Redesigning an antibody Fv against a Lactobacillaceae mRNA interferase

The surface covered by this antibody Fv spans several strands, neighbouring loops and the N-terminus of its target, an mRNA interferase from Lactobacillaceae. Charged and polar side chains mingle there with hydrophobic ones. All structures and effects on binding are computed, and none has been tested experimentally.

Target sequence: MQLHQGDIITVNFKDTEGHEQRGQRPALVVSDDHYNRFTRTVKVVAITSHGTDFPLHVVLPAGLQTFGQVLTEQERSIDPQAREVEFIERCPQEVLDKVLDLVTASY

Starting design: VH: EVQLVESGGGLVQPGGSLRLSCAASGFELYYYSMHWVRQAPGKGLEWVASIREYAGKIYYADSVKGRFTISADTSKNTAYLQMNSLRAEDTAVYYCARRQAVRVGDEYVSKFYWGQGTLVTVSS VL: DIQMTQSPSSLSASVGDRVTITCRASQSIYNNLAWYQQKPGKAPKLLIYSADILESGVPSRFSGSRSGTDFTLTISSLQPEDFATYYCQQYDSSSLPLTFGQGTKVEIK

Predicted structure:
């Protein structure tokens, strides 16, 4: 597995009704590299441009290719062998640290 | 700047072998799916093989399965197409291509980048 | 496998004509379709991706549209440099392999 914690990737999530979608959705890999290699999967949190103000959302800084808010409450598992993902960029470490703090605070 | 440069084409006899290279620059190859597409003289475009290095997934067209091997060397940022047991019908320009996510407004969509191609001629 | 049925296989047109080229997918591919222009001895040049998004640097006389599994490339006013062969390509990630239409050669009348 060559996806790493802190990678921002795109994933094509099916909606619950199977509606047609134009494109893929960005997500941040939050699972660590040992987990990713062992399980051959990644855990991601969704990124949306349509987020509302909410304490569990982390706004991405200006200057990134990725725009929006990280939804730390919306973690899911992705199998990169079952669906195509595409890399965008590395998440800045300061942002990743905030996200990881929020994700782990719910446990 | 994203660039893909194919090399390794040439003249070869039927039954021979060639290894094509696709040198990538401006991105890390292992993050992307890479493709080989060929075009025989005067014909359309035909998909040959694909690799998703990050997921260990490899796909071949039926016409080349068992004869061609796609691979990647991430340390050299290069994809390869090993072509064995070549036939006259394998004569073509071989292109490598990369799928890329791009942002358009609030959406992320995919497009493909192509190299300039390398000619393989299989003839007695 | 997804089959792409491209039509016509060739056409003759004059400078200034409106030209339309169609591709039909054998199943839903959403917007995962690209249009390419190719001139002899050159690699395919991307014109349209995601069915209707114009690639940077491509003249605005080119446009793409989708209706279900039917996709259309339109050249609103044909120019001398537009005489070429055009291909559609599907790239729906749930359906490999990638497939191409058979091509449309646009020739001078």
């Amino acid at each position: 597995m060559q996806l790493h914690q802190g990678d921002i990737i795109t994933v094509n999530f099916k909606d619950t009704e199977g509606h047609e979608q134009r494109g893929q959705r960005p997500a941040l890999v939050v699972s660590d590299d040992h987990y990713n290699r062992f399980t051959r999967t990644v855990k991601v949190v969704a990124i949306t441009s349509h987020g509302t103000d909410f304490p569990l959302h982390v706004v991405l800084p200006a200057g990134l290719q990725t725009f929006g808010q990280v939804l730390t409450e919306q973690e899911r598992s992705i199998d990169p062998q079952a669906r195509e993902v595409e890399f965008i960029e590395r998440c800045p470490q300061e942002v990743l640290d905030k996200v990881l703090d929020l994700v782990t605070a719910s446990y | 700047e994203v660039q893909l440069v194919e090399s390794g084409g040439g003249l070869v006899q039927p039954g021979g072998s060639l290894r094509l290279s696709c040198a990538a620059s401006g991105f890390e190859l292992y993050y992307y799916s890479m493709h080989w597409v060929r075009q025989a003289p005067g014909k359309g475009l035909e998909w040959v093989a694909s690799i998703r290095e990050y997921a260990g997934k490899i796909y071949y067209a039926d016409s080349v399965k068992g004869r061609f091997t796609i691979s990647a060397d991430t340390s050299k940022n290069t994809a390869y197409l090993q072509m064995n047991s070549l036939r006259a019908e394998d004569t073509a320009v071989y292109y490598c291509a990369r799928r890329q996510a791009v942002r358009v407004g609030d959406e992320y969509v995919s497009k493909f980048y192509w190299g300039q191609g390398t000619l393989v001629t299989v003839s007695s | 496998d997804i089959q792409m049925t491209q039509s016509p296989s060739s056409l003759s047109a004059s400078v200034g004509d409106r030209v339309t080229i169609t591709c039909r997918a054998s199943q839903s591919i959403y917007n995962n379709l690209a249009w390419y222009q190719q001139k002899p001895g050159k690699a395919p040049k991307l014109l349209i991706y995601s069915a209707d998004i114009l690639e940077s640097g491509v003249p605005s006389r080119f446009s793409g549209s989708r209706s279900g599994t039917d996709f259309t490339l339109t050249i609103s006013s044909l120019q001398p440099e537009d005489f070429a062969t055009y291909y559609c390509q599907q790239y729906d990630s749930s359906s490999l392999p990638l497939t191409f239409g058979q091509g449309t050669k646009v020739e001078i009348k």

Binder residues are marked VH or VL, and all others belong to the target. Numbering runs sequentially along each chain. Each trial makes substitutions in the parent sequence, the best design so far, and is compared with it. Because substitutions come in pairs, an outcome belongs to the pair.

1. What happens when VH Y30S is combined with VH A101K? Predicted binding is reduced, and the starting design remains the parent sequence. VH Y30 in CDR-H1 lies against target Q2, while VH A101 in CDR-H3 rests on E86 and hydrogen-bonds to it through its backbone. The variant has no reliable pose, so its contacts are unknown. Lysine might seem a natural partner for glutamate, but the site may lack room for it.

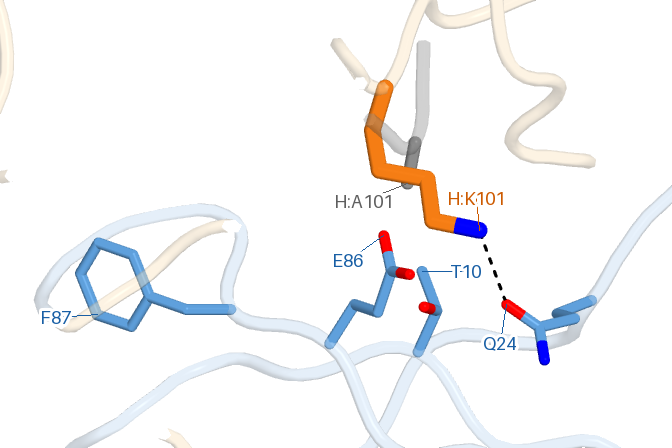
VH A101K near target T10, Q24, E86 and F87, with the old side chain gray, the new one orange and target residues blue. Only one of the repeated predictions is pictured each time, with dashes for its possible hydrogen bonds; a bond that most other predictions lack is treated as absent in the text.

2. How does the design respond to VH Y54F and VL N32Y? The modelled interface improves, and both substitutions are kept. VH Y54 in CDR-H2 sits against target P80 and V85, with a hydrogen bond to the V85 backbone. Phenylalanine instead meets L3, a suitable partner for a nonpolar ring. In CDR-L1, VL N32 has no lasting contact, whereas the longer tyrosine hydrogen-bonds to N12. CDR-H3 also gains contacts with Q24, although VL S93 leaves E84.

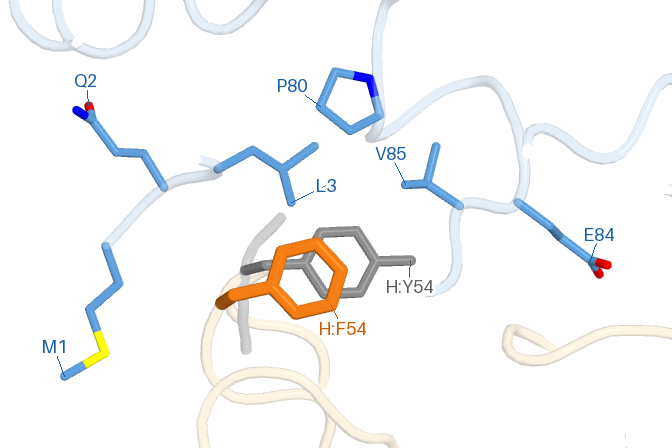
VH Y54F beside target M1, Q2, L3, P80, E84 and V85.

3. What follows from VH Y108F and VL Y30F, each of which removes a hydroxyl? The pair is predicted to be harmful and is dropped. VH Y108 in CDR-H3 nestles among target T10, Q24, P26 and I88 and hydrogen-bonds to the F67 backbone. Phenylalanine keeps much of that packing but loses the bond, a plausible cost. VL F30 settles against R22, which the tyrosine only grazes.

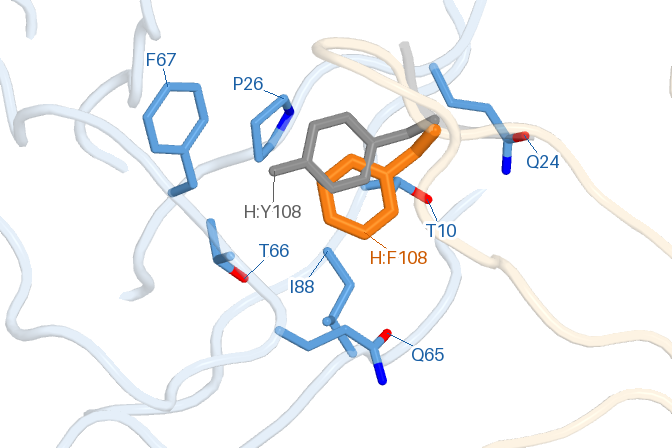
VH Y108F among target T10, Q24, P26, Q65, T66, F67 and I88.

4. What is the effect of VH F54R with VH R99I? The variant is expected to be a much weaker binder and is set aside. In the parent sequence, VH F54 contacts target L3, and VH R99 in CDR-H3 forms a salt bridge with E86. No dependable pose emerges, but the chemistry suggests mismatches: a charge beside a leucine, and a hydrocarbon beside a carboxylate.

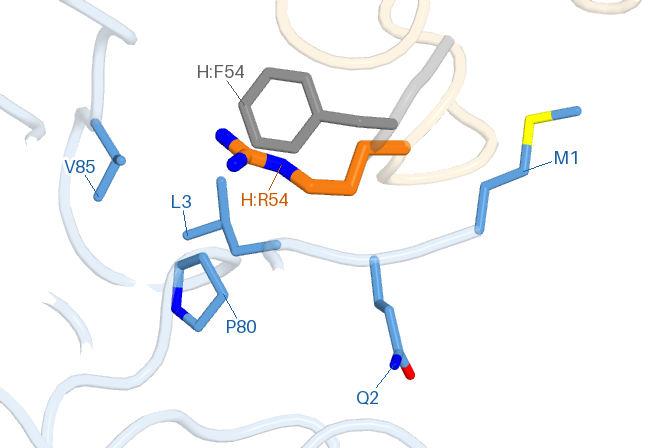
VH F54R, laid onto the earlier design's pose, near target M1, Q2, L3, P80 and V85.

5. How do VH Y32V and VH A101L fare? The modelled interface deteriorates sharply, so neither is retained. VH Y32 leans on target F87, and VH A101 lies against E86, held by a backbone hydrogen bond. The variant cannot be placed with confidence. Valine may be too short to reach F87, and leucine, like lysine before it, may crowd the alanine's site.

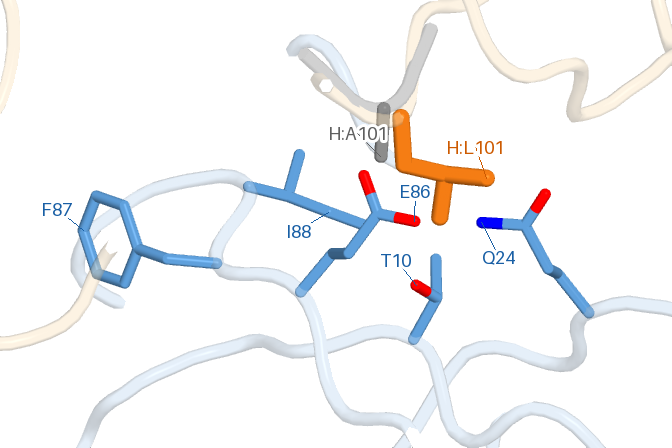
VH A101L, laid onto the earlier design's pose, near target T10, Q24, E86, F87 and I88.

6. What comes of VH S110I and VL D92N? Predicted binding is greatly reduced, and the parent sequence stands. VH S110 in CDR-H3 hydrogen-bonds to target Q24 and E86, while VL D92 in CDR-L3 only brushes K14. The new pose is uncertain, but isoleucine plausibly puts bulk between polar groups without replacing the serine's hydroxyl.

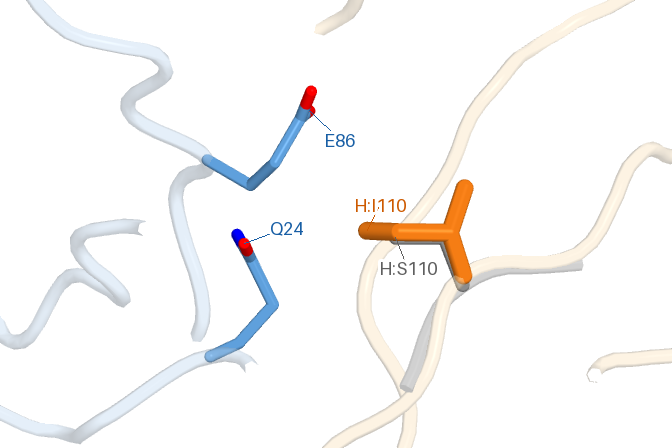
VH S110I beside target Q24 and E86.

7. What about VH R99K together with VH R103L? They are predicted to be very harmful and are discarded. VH R99 pairs with target E86, and VH R103, further along CDR-H3, lies on F67 and hydrogen-bonds to the Q65 backbone. There is no trustworthy pose to inspect. Lysine preserves charge but may miss arginine's geometry, and a leucine side chain cannot donate a hydrogen bond.

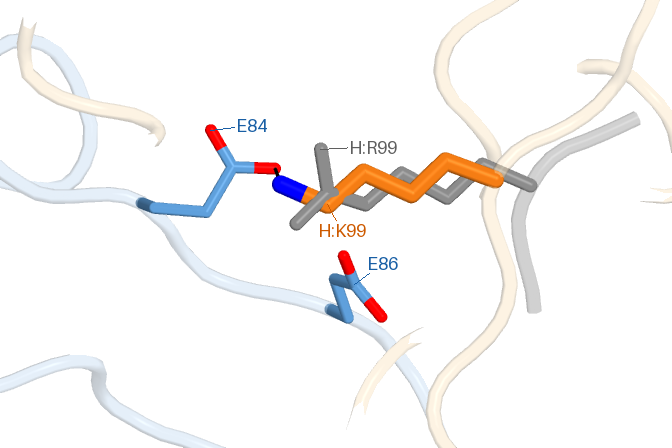
VH R99K near target E84 and E86.

8. Where do VL Y32Q and VL D92K lead? A much weaker binder is expected, and the pair is rejected. VL Y32 hydrogen-bonds to target N12, and VL D92 sits at the edge of K14. With no convincing pose, the explanation is tentative: glutamine lacks the ring's reach and rigidity, while the new lysine may be repelled by K14.

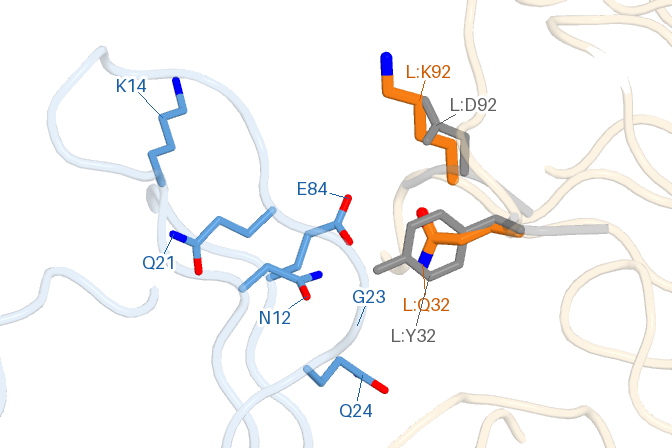
VL Y32Q and VL D92K near target N12, K14, Q21, G23, Q24 and E84.

9. How does CDR-H3 take to VH Q100L and VH S110P? Predicted binding falls steeply, leaving the parent sequence in place. VH Q100 only skims target E86, but VH S110 bonds to both E86 and Q24. The variant's placement is unresolved. Proline, like isoleucine, lacks the hydroxyl, and it may also distort the loop.

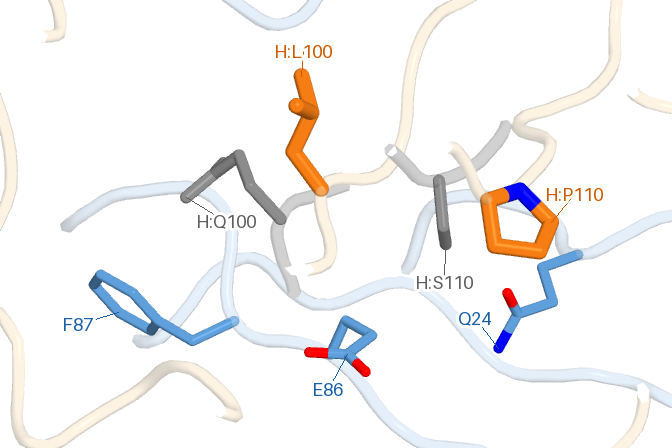
VH S110P and VH Q100L near target Q24, E86 and F87.

10. What do VH F54L and VL Y30I do? The modelled interface deteriorates greatly, and neither is adopted. VH F54 rests on target L3, while VL Y30 lightly touches E20, R22 and G23. The variant yields no credible pose. Both replacements are hydrophobic, so ring shape at one or both sites may matter more than hydrophobicity alone.

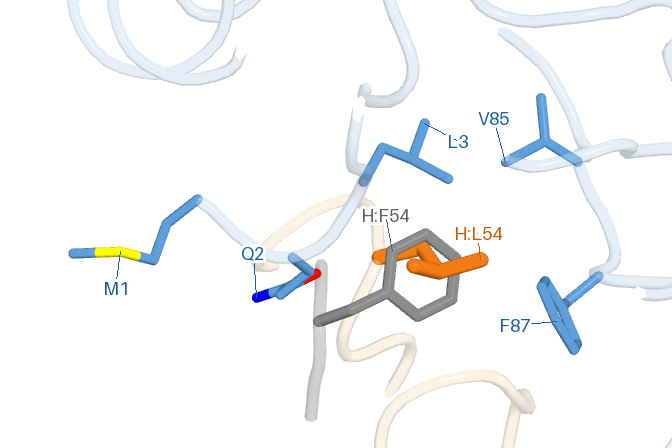
VH F54L near target M1, Q2, L3, V85 and F87.

11. What results from VH A55T and VL Y30G? Predicted binding is improved, and this variant becomes the parent sequence. VH A55 in CDR-H2 makes a backbone hydrogen bond to target Q81, whereas the larger threonine packs against that residue. Glycine gives up the tyrosine's faint contacts around R22. Hydrogen bonds from VH K57, VH A101 and VH S110 also disappear, so the contacts do not readily explain the gain.

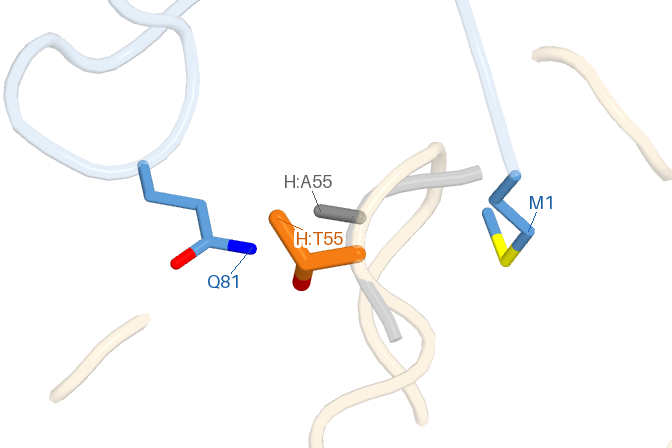
VH A55T near target M1 and Q81.

12. How does the interface change with VL G30Y and VL S94L? The pair is predicted to be helpful and is carried forward. Where glycine makes no stable contact, the restored tyrosine now lies against target R22 and G23 and hydrogen-bonds to the R22 backbone. In CDR-L3, VL L94 keeps the serine's backbone bond to E84 and adds packing against it. VL D92 also gains a salt bridge with R22. Together these suggest a closer fit for VL.

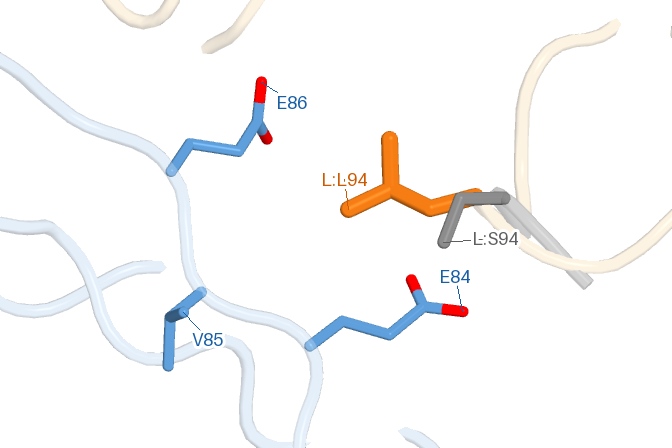
VL S94L beside target E84, V85 and E86.

13. What is the outcome of VH Y31L and VH R52T? The variant is expected to be a stronger binder, and both substitutions stay. VH Y31 contacts target D7 and F87, while leucine keeps only the hydrophobic partner, F87. VH R52 merely grazes P80, R83, E84 and V85, and threonine makes no persistent contact. VH F54 gains Q2, although VH Y30 loses H4 and its bond to the Q2 backbone. Shedding a poorly engaged arginine may help, but the contacts leave the cause open.

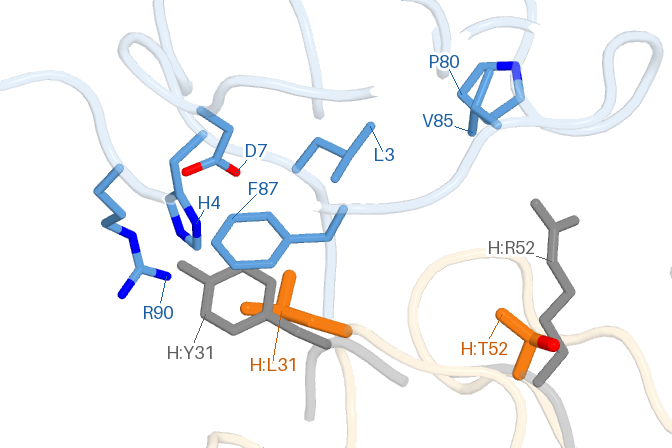
VH Y31L and VH R52T near target L3, H4, D7, P80, V85, F87 and R90.

14. How do VL Y30R and VL Y32R perform? The modelled interface deteriorates, and the tyrosines are retained. VL Y30 engages target R22, and VL Y32 hydrogen-bonds to N12 and Q24. The arginines make only glancing contacts, and the salt bridge from VL D92 to R22 is lost. Flexible, positive side chains probably suit the neighbourhood of R22 poorly, and new contacts in CDR-H2 do not compensate.

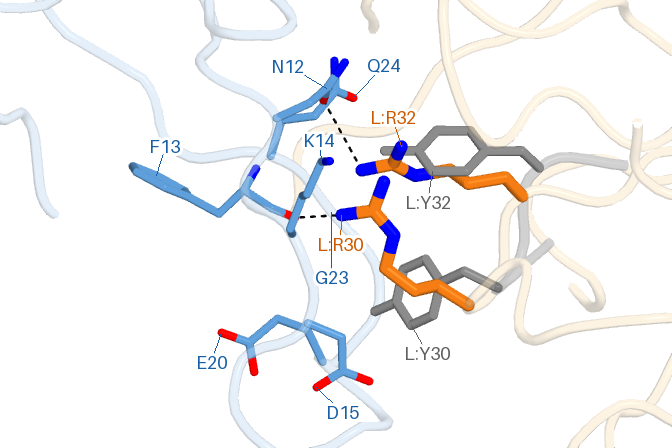
VL Y32R and VL Y30R near target N12, F13, K14, D15, E20, G23 and Q24.

15. What happens with VH R103L and VH Y108F together? Predicted binding is much reduced, so the parent sequence is unchanged. Leucine still touches target F67, and phenylalanine still contacts T10, P26, T66 and I88. However, the original side chains' hydrogen bonds to the Q65 and F67 backbone are gone, as are VL bonds to Q24 and E84. Despite some new contacts elsewhere, packing alone seems insufficient to hold this loop.

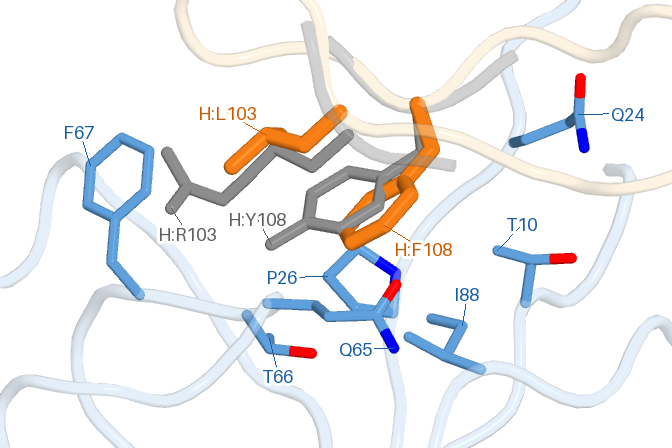
VH Y108F and VH R103L among target T10, Q24, P26, Q65, T66, F67 and I88.

16. What is predicted for VH F54L with VH Y108R? They come out as very harmful and are not kept. VH F54 covers target Q2 and L3, while VH Y108 fills the site around P26 and I88 and bonds to the F67 backbone. No reliable pose is found. Arginine would bring charge into a partly hydrophobic site, but VH F54L also appears in trial 10 and may share responsibility.

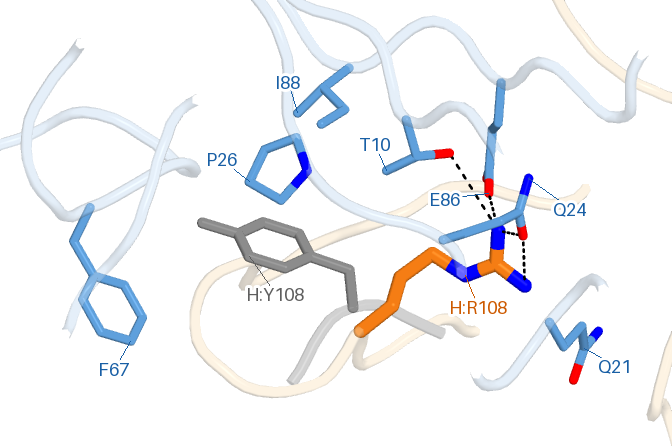
VH Y108R near target T10, Q21, Q24, P26, F67, E86 and I88.

17. What do VH V109D and VL S93H bring? The modelled interface deteriorates markedly, and the pair is dropped. VH V109 scarcely reaches target Q24, and aspartate has no lasting contact. Histidine trades the serine's hydrogen bond to E84 for one to Q24 and packs against N12, Q24 and E84. Meanwhile VH R103, VH Y108 and VH S110 lose their bonds to Q65, F67 and Q24, respectively. Either substitution may unsettle CDR-H3, outweighing the local gain.

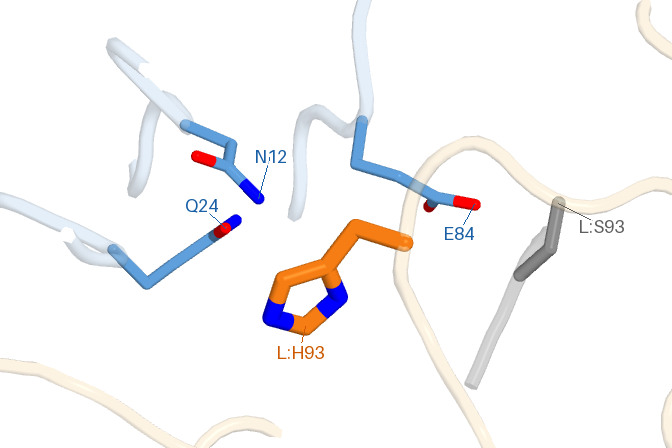
VL S93H beside target N12, Q24 and E84.

18. How does the design fare with VH R103Q and VL Y30D? It is expected to be a far weaker binder, and the parent sequence is kept. Glutamine stays on target F67 but lacks arginine's bond to the Q65 backbone, perhaps because it is shorter. Aspartate, despite its complementary charge, hardly touches R22, which the tyrosine both packs against and bonds to. VH Y108 also loses its bond to F67, and VL Y32 its bond to Q24.

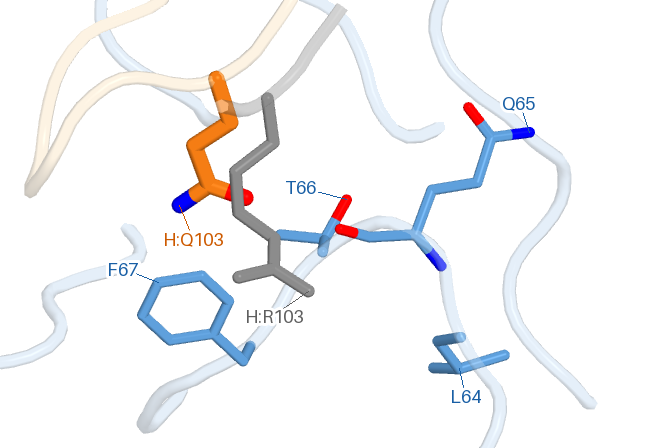
VH R103Q near target L64, Q65, T66 and F67.

The best design is the one from trial 13. It differs from the start by VH Y31L, VH R52T, VH Y54F, VH A55T, VL N32Y and VL S94L. Its modelled interface is confident, and its predicted binding is greatly improved over the start.

Final design: VH: EVQLVESGGGLVQPGGSLRLSCAASGFELYLYSMHWVRQAPGKGLEWVASITEFTGKIYYADSVKGRFTISADTSKNTAYLQMNSLRAEDTAVYYCARRQAVRVGDEYVSKFYWGQGTLVTVSS VL: DIQMTQSPSSLSASVGDRVTITCRASQSIYNYLAWYQQKPGKAPKLLIYSADILESGVPSRFSGSRSGTDFTLTISSLQPEDFATYYCQQYDSLSLPLTFGQGTKVEIK

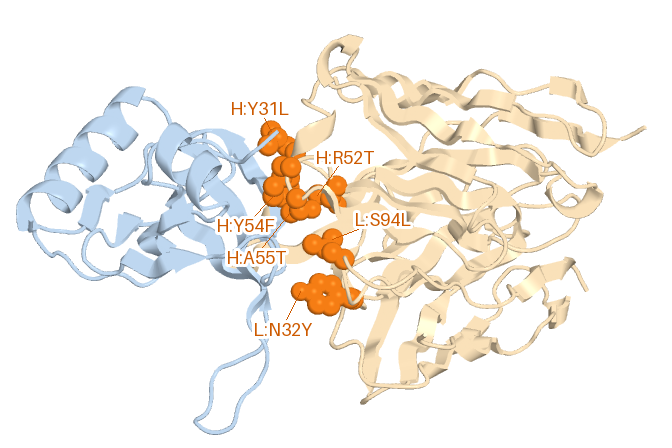
The final complex, with the target pale blue, the binder pale orange and side chains that differ from the start as orange spheres.

What does this target want from a binder? With the caveat that no substitution is tested alone, the predictions favor a CDR-H3 that combines packing with precise polar contacts. VH Y108 fits among T10, Q24, P26, T66 and I88 while bonding to the F67 backbone, and VH R103 reaches the Q65 backbone. Around E86, they favor arginine at VH 99, a small residue at VH 101 and serine at VH 110, which also bonds to Q24.

Around this core, the predictions favor phenylalanine at VH 54 against Q2 and L3, leucine at VH 31 on F87, and threonines at VH 52 and VH 55, the latter beside Q81. Tyrosine at VL 32 serves N12 and Q24. VL Y30 and VL D92 engage R22, although one improved design manages with glycine at VL 30. VL S93 and VL L94 meet E84.

The predictions argue against removing CDR-H3's hydrogen-bonding side chains, enlarging VH A101, replacing the ring at VH 54 with leucine or arginine, and swapping the CDR-L1 tyrosines for charged residues. They also disfavor extra local contacts that come at the expense of CDR-H3's hydrogen bonds to the target backbone.